Redesigning a small helical binder for a glutamyl-tRNA amidotransferase surface, one mutant at a time

Our target is a glutamyl-tRNA amidotransferase sequence from Aeromonas, possibly a single domain of the protein. Computed interface scores, not laboratory measurements, stand behind every structure and every binding outcome in this talk, so whether any of these designs really binds is unknown.

Target sequence: MTELSLLARIKADLLTARKARQANVVSVLNPLVAEASAPGFNDGKRESTDAEVVKVINGFISGIDLCIEKSGGKANESQEFELSLLKQYLPELMPHEELNGIIDGIISKGGYSKISDMKSIMSDLSVHAGRFDGKAAGELVKKKLLGNK

Starting binder, a minibinder of 94 residues: SKEAKKIADQLFLEFLAGEIGKKVAEIKKKYGNKESAALKELVDLKDTFRKQTYGEKVDEAKTTLRKIIKILKDNYSEFDLKDLIEAAEALLSD

Predicted complex (target, then binder):
Amino acid sequence: MTELSLLARIKADLLTARKARQANVVSVLNPLVAEASAPGFNDGKRESTDAEVVKVINGFISGIDLCIEKSGGKANESQEFELSLLKQYLPELMPHEELNGIIDGIISKGGYSKISDMKSIMSDLSVHAGRFDGKAAGELVKKKLLGNK
Amino acid sequence: SKEAKKIADQLFLEFLAGEIGKKVAEIKKKYGNKESAALKELVDLKDTFRKQTYGEKVDEAKTTLRKIIKILKDNYSEFDLKDLIEAAEALLSD
């Protein structure tokens, strides 16, 4: 199976949205393509890698989350649409139950029990990087470590 | 390995960005109606830290984290900081 690069998929979607006159989609994807193209272009005029594009997408999402936070914590309709659209391009994350089991296994095998052990736990988790959200994983690890009292 | 450590640090920074965001929101809820210089700086550093973290600027994020921890210790010790500081110091120690 030959897969399109993530950047190529986003570019194709932008073209489709332009042809369909979906202004709300174009307003998000046009700047995304511009920013996501820069890493590869600036490094020998190559196509940006999927990892580089994911980094740009996460930056856009983080920026929208920050705007929501500064506005009192409730996303408006436009922000919800933008977040939903951007998140479609992120790699599919493992189910919560799978992540939970992996973390339980790491904690049990390593005998970890303290917050200072999080450094070692994150190191062990790093073999699964890209398949989970680091913020969510850290929250779960902290909960499990503190829940042992 | 060097690459595994960088990935592990990145994951840990993502966690800390969330925890610092929550703590700053808690502090803003108590003190946010009046702008103190410390609170303004803390909010700006929190935003910078999040941007650096998701920009994978690990060394810059660590530098910003040190500043955040200092402000929290110096000005906001009445908040429960123990776990946050312990986690941050674990990341910052090499």

In the model, three of the binder's helices meet the target. Helix 1 supplies a greasy strip: Leu11 lies against target Ser126 and Phe132, Phe12 against target Met118, Lys119 and Met122, and Phe15 against target Met118, Gly138, Glu139 and Lys142. Around it are charges, with binder Glu19 paired to target Lys142 and binder Lys22 to target Glu139. On helix 2, Lys46 and Arg50 form salt bridges with target Glu69, Asp47 pairs with target Lys70, and Tyr54 covers target Ser62. Helix 4 adds Asp83, Glu86 and Ala90, near target Ile115, Ser116 and Leu146. This is the first parent.

1. The first mutant carries three changes, Phe12→Ile and Phe15→Ala on helix 1 and Tyr54→Met on helix 2. The modelled interface deteriorates badly, and the parent stays. In the parent, both phenylalanines cover target Met118, while Tyr54 rests on target Ser62. The mutant has no trustworthy placement, so there are no new contacts to compare. Losing two aromatic rings probably strips away greasy surface, though the three changes can't be separated.

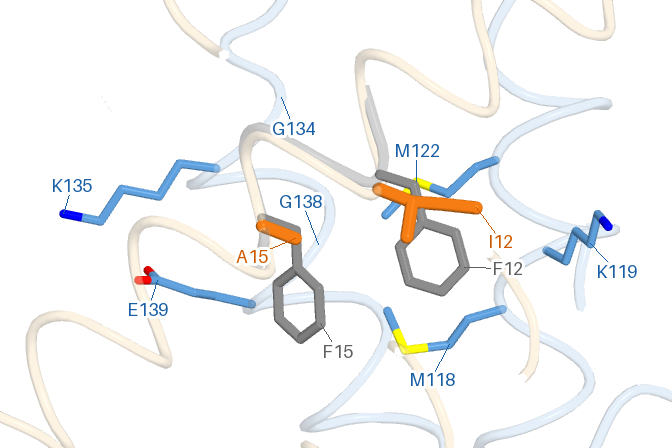
Close-up of Phe15→Ala and Phe12→Ile laid onto the earlier design's pose, with old side chains gray, new ones orange, and target residues Met118, Lys119, Met122, Gly134, Lys135, Gly138 and Glu139 blue. Here and below, any dashes link polar atoms that lie close in one sampled model; a bond that most other predictions lack is treated as absent in the text.

2. Next come Leu11→Val and Glu19→Lys on helix 1, Arg50→Ser on helix 2 and Glu56→Ser in the loop after it. Again the modelled interface deteriorates by a wide margin, so nothing carries forward. The parent's Glu19 pairs with target Lys142, its Arg50 with target Glu69, and its Glu56 touches target Lys55. The mutant's placement is too uncertain to read. A likely contributor is charge: Lys19 would bring a positive group towards a positive target lysine.

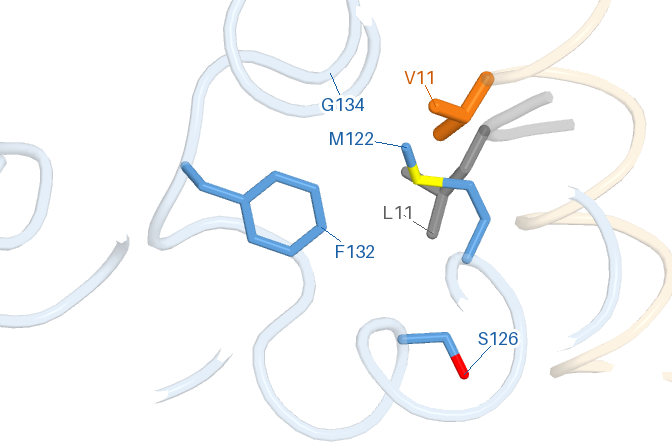
Close-up of Leu11→Val with target residues Met122, Ser126, Phe132 and Gly134.

3. This mutant combines Asp44→Lys on helix 2 with Ala87→Ile on helix 4. Against the parent, the modelled interface deteriorates strongly, and both changes are dropped. Residue 44 has no steady target contact before or after. Ile87 does what a larger greasy residue might be expected to do, covering target Ile115 and Met118 where Ala87 only grazes Ile115. Meanwhile, Phe12 loses target Met122 and Asp83 loses target Leu146. The added bulk may shift the binder slightly, but the contacts don't settle it.

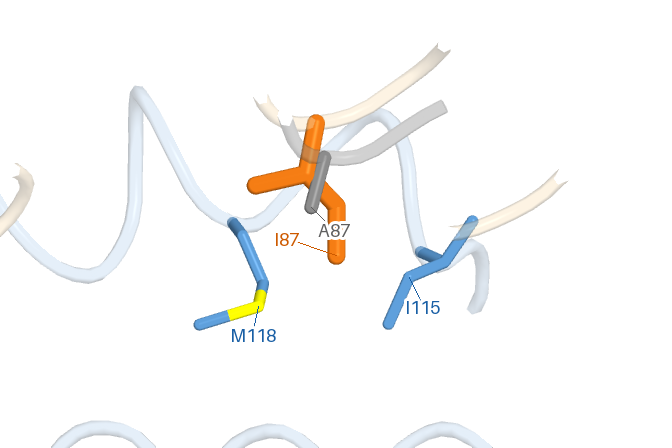
Close-up of Ala87→Ile with target residues Ile115 and Met118.

4. Here Ala87→Ile returns, now alongside Glu14→Gln on helix 1. The modelled interface deteriorates sharply once more, and the parent is unchanged. Glu14 sits near target Asp133, a like charge, while its side chain hydrogen-bonds to the backbone of target Gly134. Gln14 keeps that bond and removes the charge clash, yet the prediction is no better for it. Ile87 gains the same greasy contacts as before, while Phe12 again loses target Met122 and Glu86 loses its bond to the backbone of target Ser116. Nothing here tells us which change does the damage.

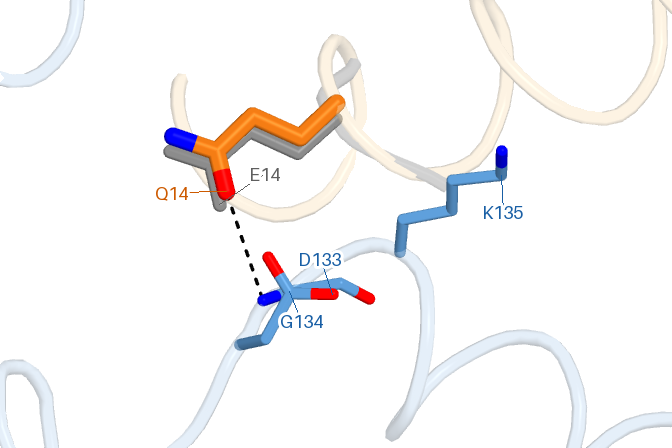
Close-up of Glu14→Gln with target residues Asp133, Gly134 and Lys135.

5. Four changes arrive together: Leu11→Tyr, Phe12→Ala and Phe15→Ile on helix 1, and Arg50→Met on helix 2. The modelled interface deteriorates heavily, leaving the parent in place. The original residues cover the target's methionines and Phe132 and pair with target Glu69. No reliable placement emerges for the replacements. Met50 can't form a salt bridge, and Ala12 offers little greasy surface; either could contribute.

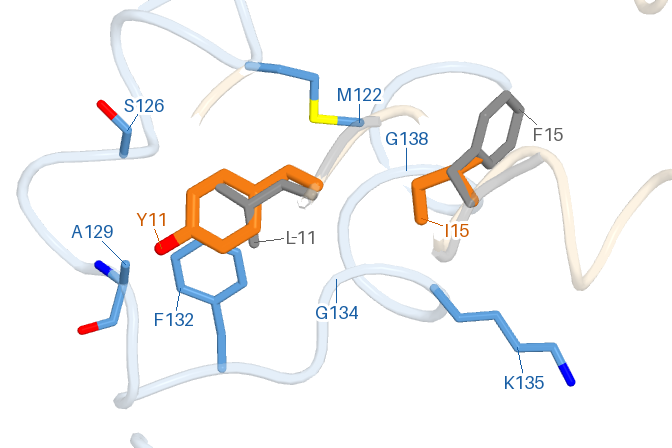
Close-up of Phe15→Ile and Leu11→Tyr laid onto the earlier design's pose, with target residues Met122, Ser126, Ala129, Phe132, Gly134, Lys135 and Gly138.

6. Now we have Lys51→Leu on helix 2, Glu56→Gly in the following loop and Asp83→Asn on helix 4. The modelled interface improves, and this mutant becomes the parent. Lys51 merely brushes target Leu66, whereas Leu51 lies firmly against it, greasy on greasy. Gly56 lets go of most of the contact with target Lys55. Asn83 keeps target Leu146 and adds target Ile115. Leu51 offers the plainest chemical explanation, but the three changes share the credit.

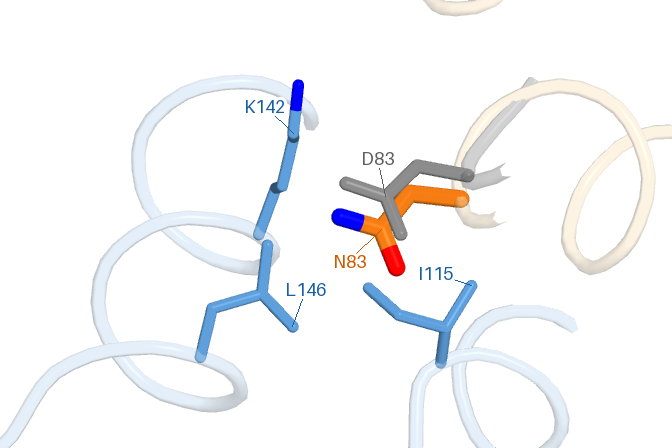
Close-up of Asp83→Asn with target residues Ile115, Lys142 and Leu146.

7. From the new parent, the changes are Phe15→Asn on helix 1, Arg50→Tyr on helix 2 and Asn83→His on helix 4. The modelled interface deteriorates greatly, so the parent holds. Before the changes, Phe15 covers target Met118 and its neighbours, Arg50 pairs with target Glu69, and Asn83 touches target Ile115 and Leu146. Afterwards, the placement can't be trusted. A polar Asn15 probably suits the greasy part of this surface poorly.

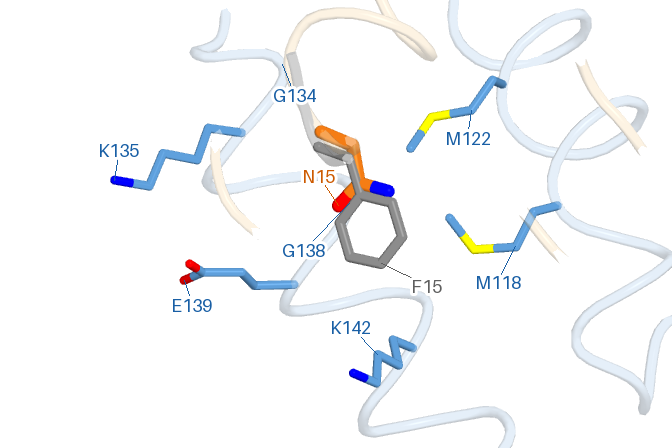
Close-up of Phe15→Asn with target residues Met118, Met122, Gly134, Lys135, Gly138, Glu139 and Lys142.

8. Two helix 1 changes follow, Phe15→Glu and Lys22→Asn. Once again the modelled interface is far poorer than the parent's, and neither change is kept. Phe15 is the broad aromatic contact we have met already, and Lys22 forms a salt bridge with target Glu139. With no dependable pose, the new contacts remain unknown. Asn22 carries no charge to answer Glu139, and Glu15 adds a negative group near it, so lost charge balance is a reasonable suspicion.

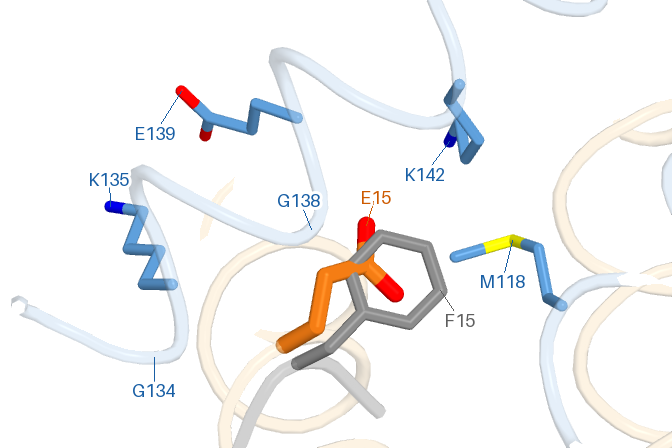
Close-up of Phe15→Glu with target residues Met118, Gly134, Lys135, Gly138, Glu139 and Lys142.

9. This mutant has Lys46→Asn on helix 2, Ala90→Tyr on helix 4, and Ser93→Asp and Asp94→Gln at the loose tail. The modelled interface deteriorates drastically, and the parent survives. Tyr90 reaches target Lys119 as well as Ser116. Against that, Asn46 loses the salt bridge with target Glu69, residue 93 loses its backbone hydrogen bond to target Lys119, and Gln94 loses its salt bridge with that same lysine. Two missing charge pairs plausibly outweigh one larger side chain.

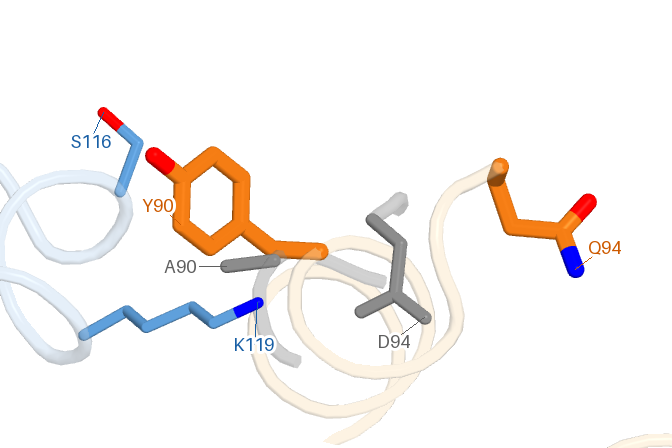
Close-up of Ala90→Tyr and Asp94→Gln with target residues Ser116 and Lys119.

10. The next set is Glu14→Gln on helix 1, Arg50→Glu on helix 2 and Gly56→Asp in the loop. The modelled interface deteriorates severely, so all three are set aside. Asp56 gains a salt bridge with target Lys55, but Glu50 gives up Arg50's pairing with target Glu69 and only skims Ser62 and Leu66. Gln14, this time, loses its hydrogen bond to target Gly134. Putting a negative residue near Glu69 is the likeliest fault, though it isn't tested alone.

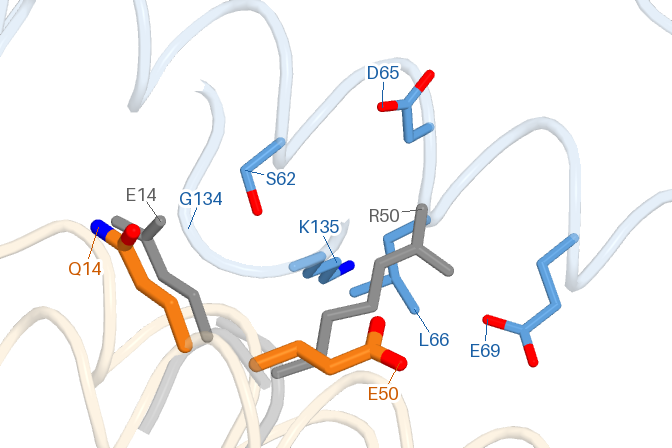
Close-up of Arg50→Glu and Glu14→Gln with target residues Ser62, Asp65, Leu66, Glu69, Gly134 and Lys135.

11. We turn to Leu11→Ala on helix 1 and Ile69→Met on helix 3. The modelled interface improves, and this mutant is the new parent. Ala11 keeps target Phe132 but releases Ser126. Around it, Ile7 picks up target Ala129, Ala8 picks up Met122, and Glu14 picks up Lys135. Met69 has no steady target contact, as with Ile69. Perhaps the smaller residue lets helix 1 settle closer, but the pair was never split.

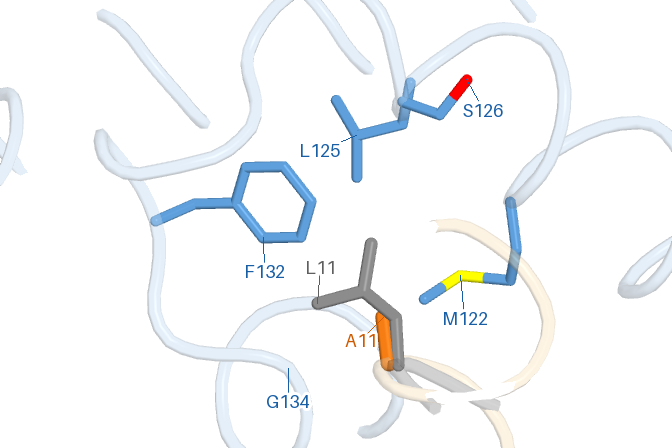
Close-up of Leu11→Ala with target residues Met122, Leu125, Ser126, Phe132 and Gly134.

12. Four changes are made here: Ile7→Glu on helix 1, Glu35→Gln in a loop, and Thr48→Ser and Arg50→His on helix 2. The modelled interface improves again, and the parent is replaced. Glu7 gains a salt bridge with target Lys55 while still touching Ala129, a natural match of opposite charges. His50 gives up target Glu69 and Leu66, and instead its side chain hydrogen-bonds to the backbone of target Ser62. Residues 35 and 48 make no steady contact in either version. Which change matters most stays open.

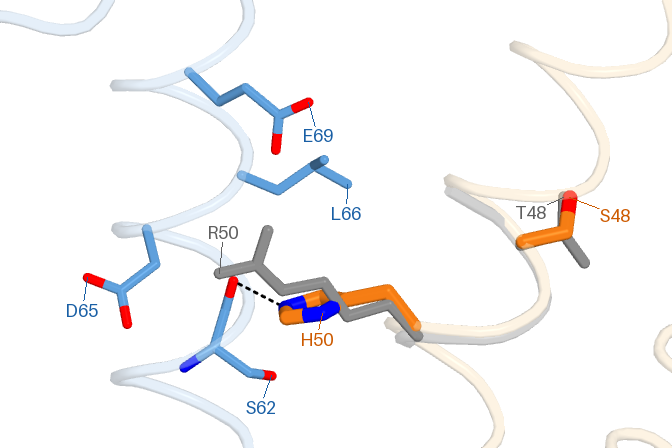
Close-up of Arg50→His and Thr48→Ser with target residues Ser62, Asp65, Leu66 and Glu69.

13. On helix 2, Leu51→Ile is paired with Tyr54→Arg. The modelled interface deteriorates profoundly, and the parent remains. Ile51 still covers target Leu66, and Arg54 still lies on target Ser62, so the changed positions look almost intact. The visible loss is next door, where His50 drops both its packing on Ser62 and its hydrogen bond there. The bulky, charged Arg54 may crowd that spot.

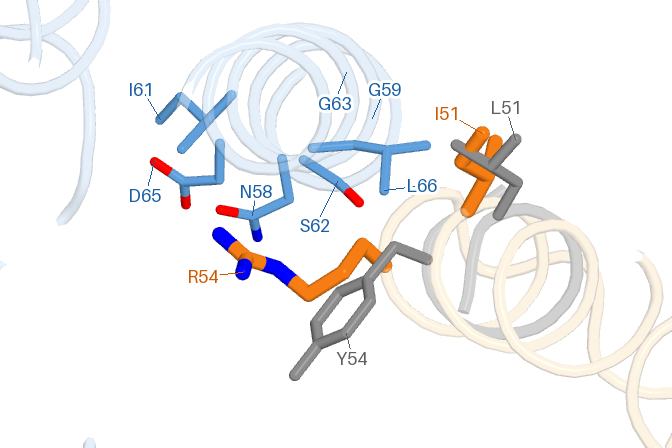
Close-up of Tyr54→Arg and Leu51→Ile with target residues Asn58, Gly59, Ile61, Ser62, Gly63, Asp65 and Leu66.

14. This mutant brings Phe15→Tyr and Glu19→Asp on helix 1, with Lys46→Glu on helix 2. The modelled interface is much worse than the parent's, and the changes go no further. Tyr15 touches everything Phe15 touches, and Asp19 keeps the salt bridge with target Lys142. Glu46, however, loses the pairing with target Glu69, as expected when a positive residue turns negative. That is the clearest loss, not proof of the cause.

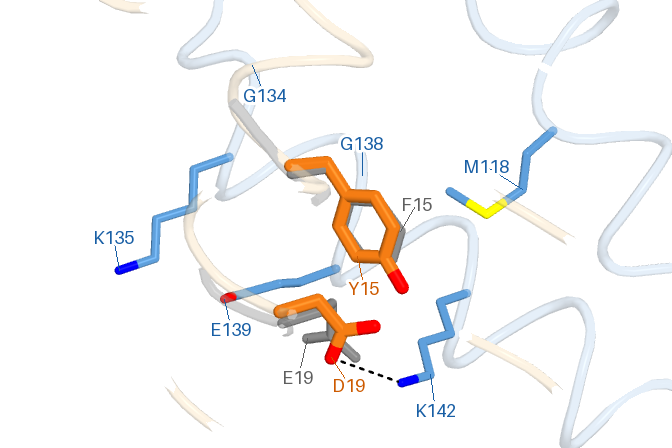
Close-up of Phe15→Tyr and Glu19→Asp with target residues Met118, Gly134, Lys135, Gly138, Glu139 and Lys142.

15. Glu7→Ile and Phe12→Tyr, both on helix 1, join His50→Arg on helix 2. The modelled interface deteriorates, less dramatically than in many mutants, and the parent stands. Ile7 forfeits the salt bridge with target Lys55 and barely meets the surface. Tyr12 retains Phe12's contacts. Arg50 recovers its pairing with target Glu69 but leaves Ser62. Losing the charge match at residue 7 is a sensible partial explanation.

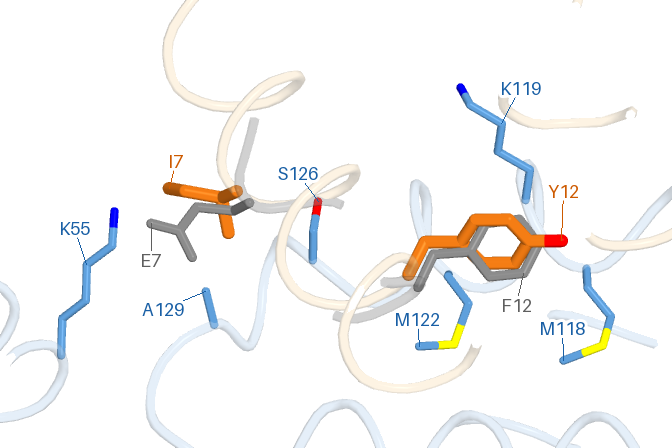
Close-up of Phe12→Tyr and Glu7→Ile with target residues Lys55, Met118, Lys119, Met122, Ser126 and Ala129.

16. Last, Ala11→Ile and Phe12→Leu on helix 1 meet Asn83→Leu on helix 4. The modelled interface deteriorates plainly, and the parent is kept. Ile11 touches more of the target than Ala11, adding Met122, Ser126 and Gly134, and Leu12 holds Phe12's contacts. Yet Glu7 loses target Lys55, and Glu86 loses target Ser116. The extra greasy bulk may come at the expense of these polar contacts.

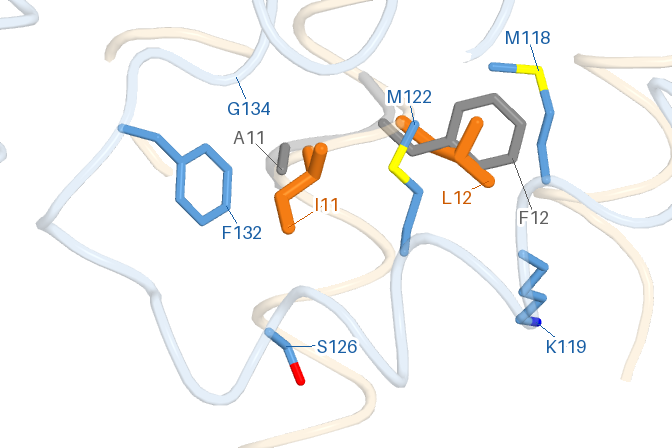
Close-up of Ala11→Ile and Phe12→Leu with target residues Met118, Lys119, Met122, Ser126, Phe132 and Gly134.

The best design overall is therefore the twelfth mutant, which carries the changes from mutants 6, 11 and 12. Its predicted interface is far better than the starting design's.

Final binder: SKEAKKEADQAFLEFLAGEIGKKVAEIKKKYGNKQSAALKELVDLKDSFHLQTYGGKVDEAKTTLRKIMKILKDNYSEFDLKNLIEAAEALLSD

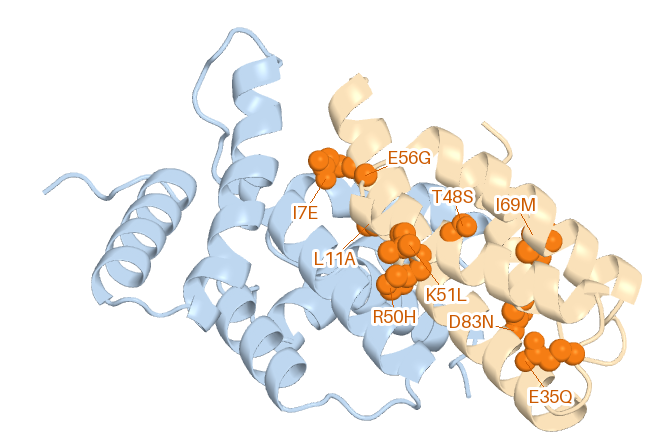
The whole final complex, with the target pale blue, the binder pale orange, and the side chains that differ from the start shown as orange spheres.

So what does this target want, as far as the predictions go? They favor a greasy, aromatic centre on helix 1. Phe15 has no successful substitute among Ala, Ile, Asn, Glu and Tyr, and Phe12 none among Ile, Ala, Tyr and Leu, although every one of those changes had company. Beside them, residue 11 appears to prefer small Ala; Ile there makes more contacts in a poorer design.

Around that centre, the predictions favor matched charges: a negative residue 7 for target Lys55, Glu19 for Lys142, Lys22 for Glu139, and Lys46 for Glu69. On helix 2, Leu51 suits target Leu66, Tyr54 is best left alone, and His50 works in the best design, where it meets Ser62. Arg50 served the earlier parents, so that preference is tentative. On helix 4, Asn83 fares better than His or Leu in the combinations tried, and Ala87 is safer than Ile.

What to avoid is polar or shrunken replacements for the phenylalanines, like charges facing target Glu69 or Lys142, and the belief that more contact always helps. Ile87, Tyr90 and Asp56 all gain contacts in designs that score poorly. Since most changes travelled together, these are leanings to test one at a time, not rules.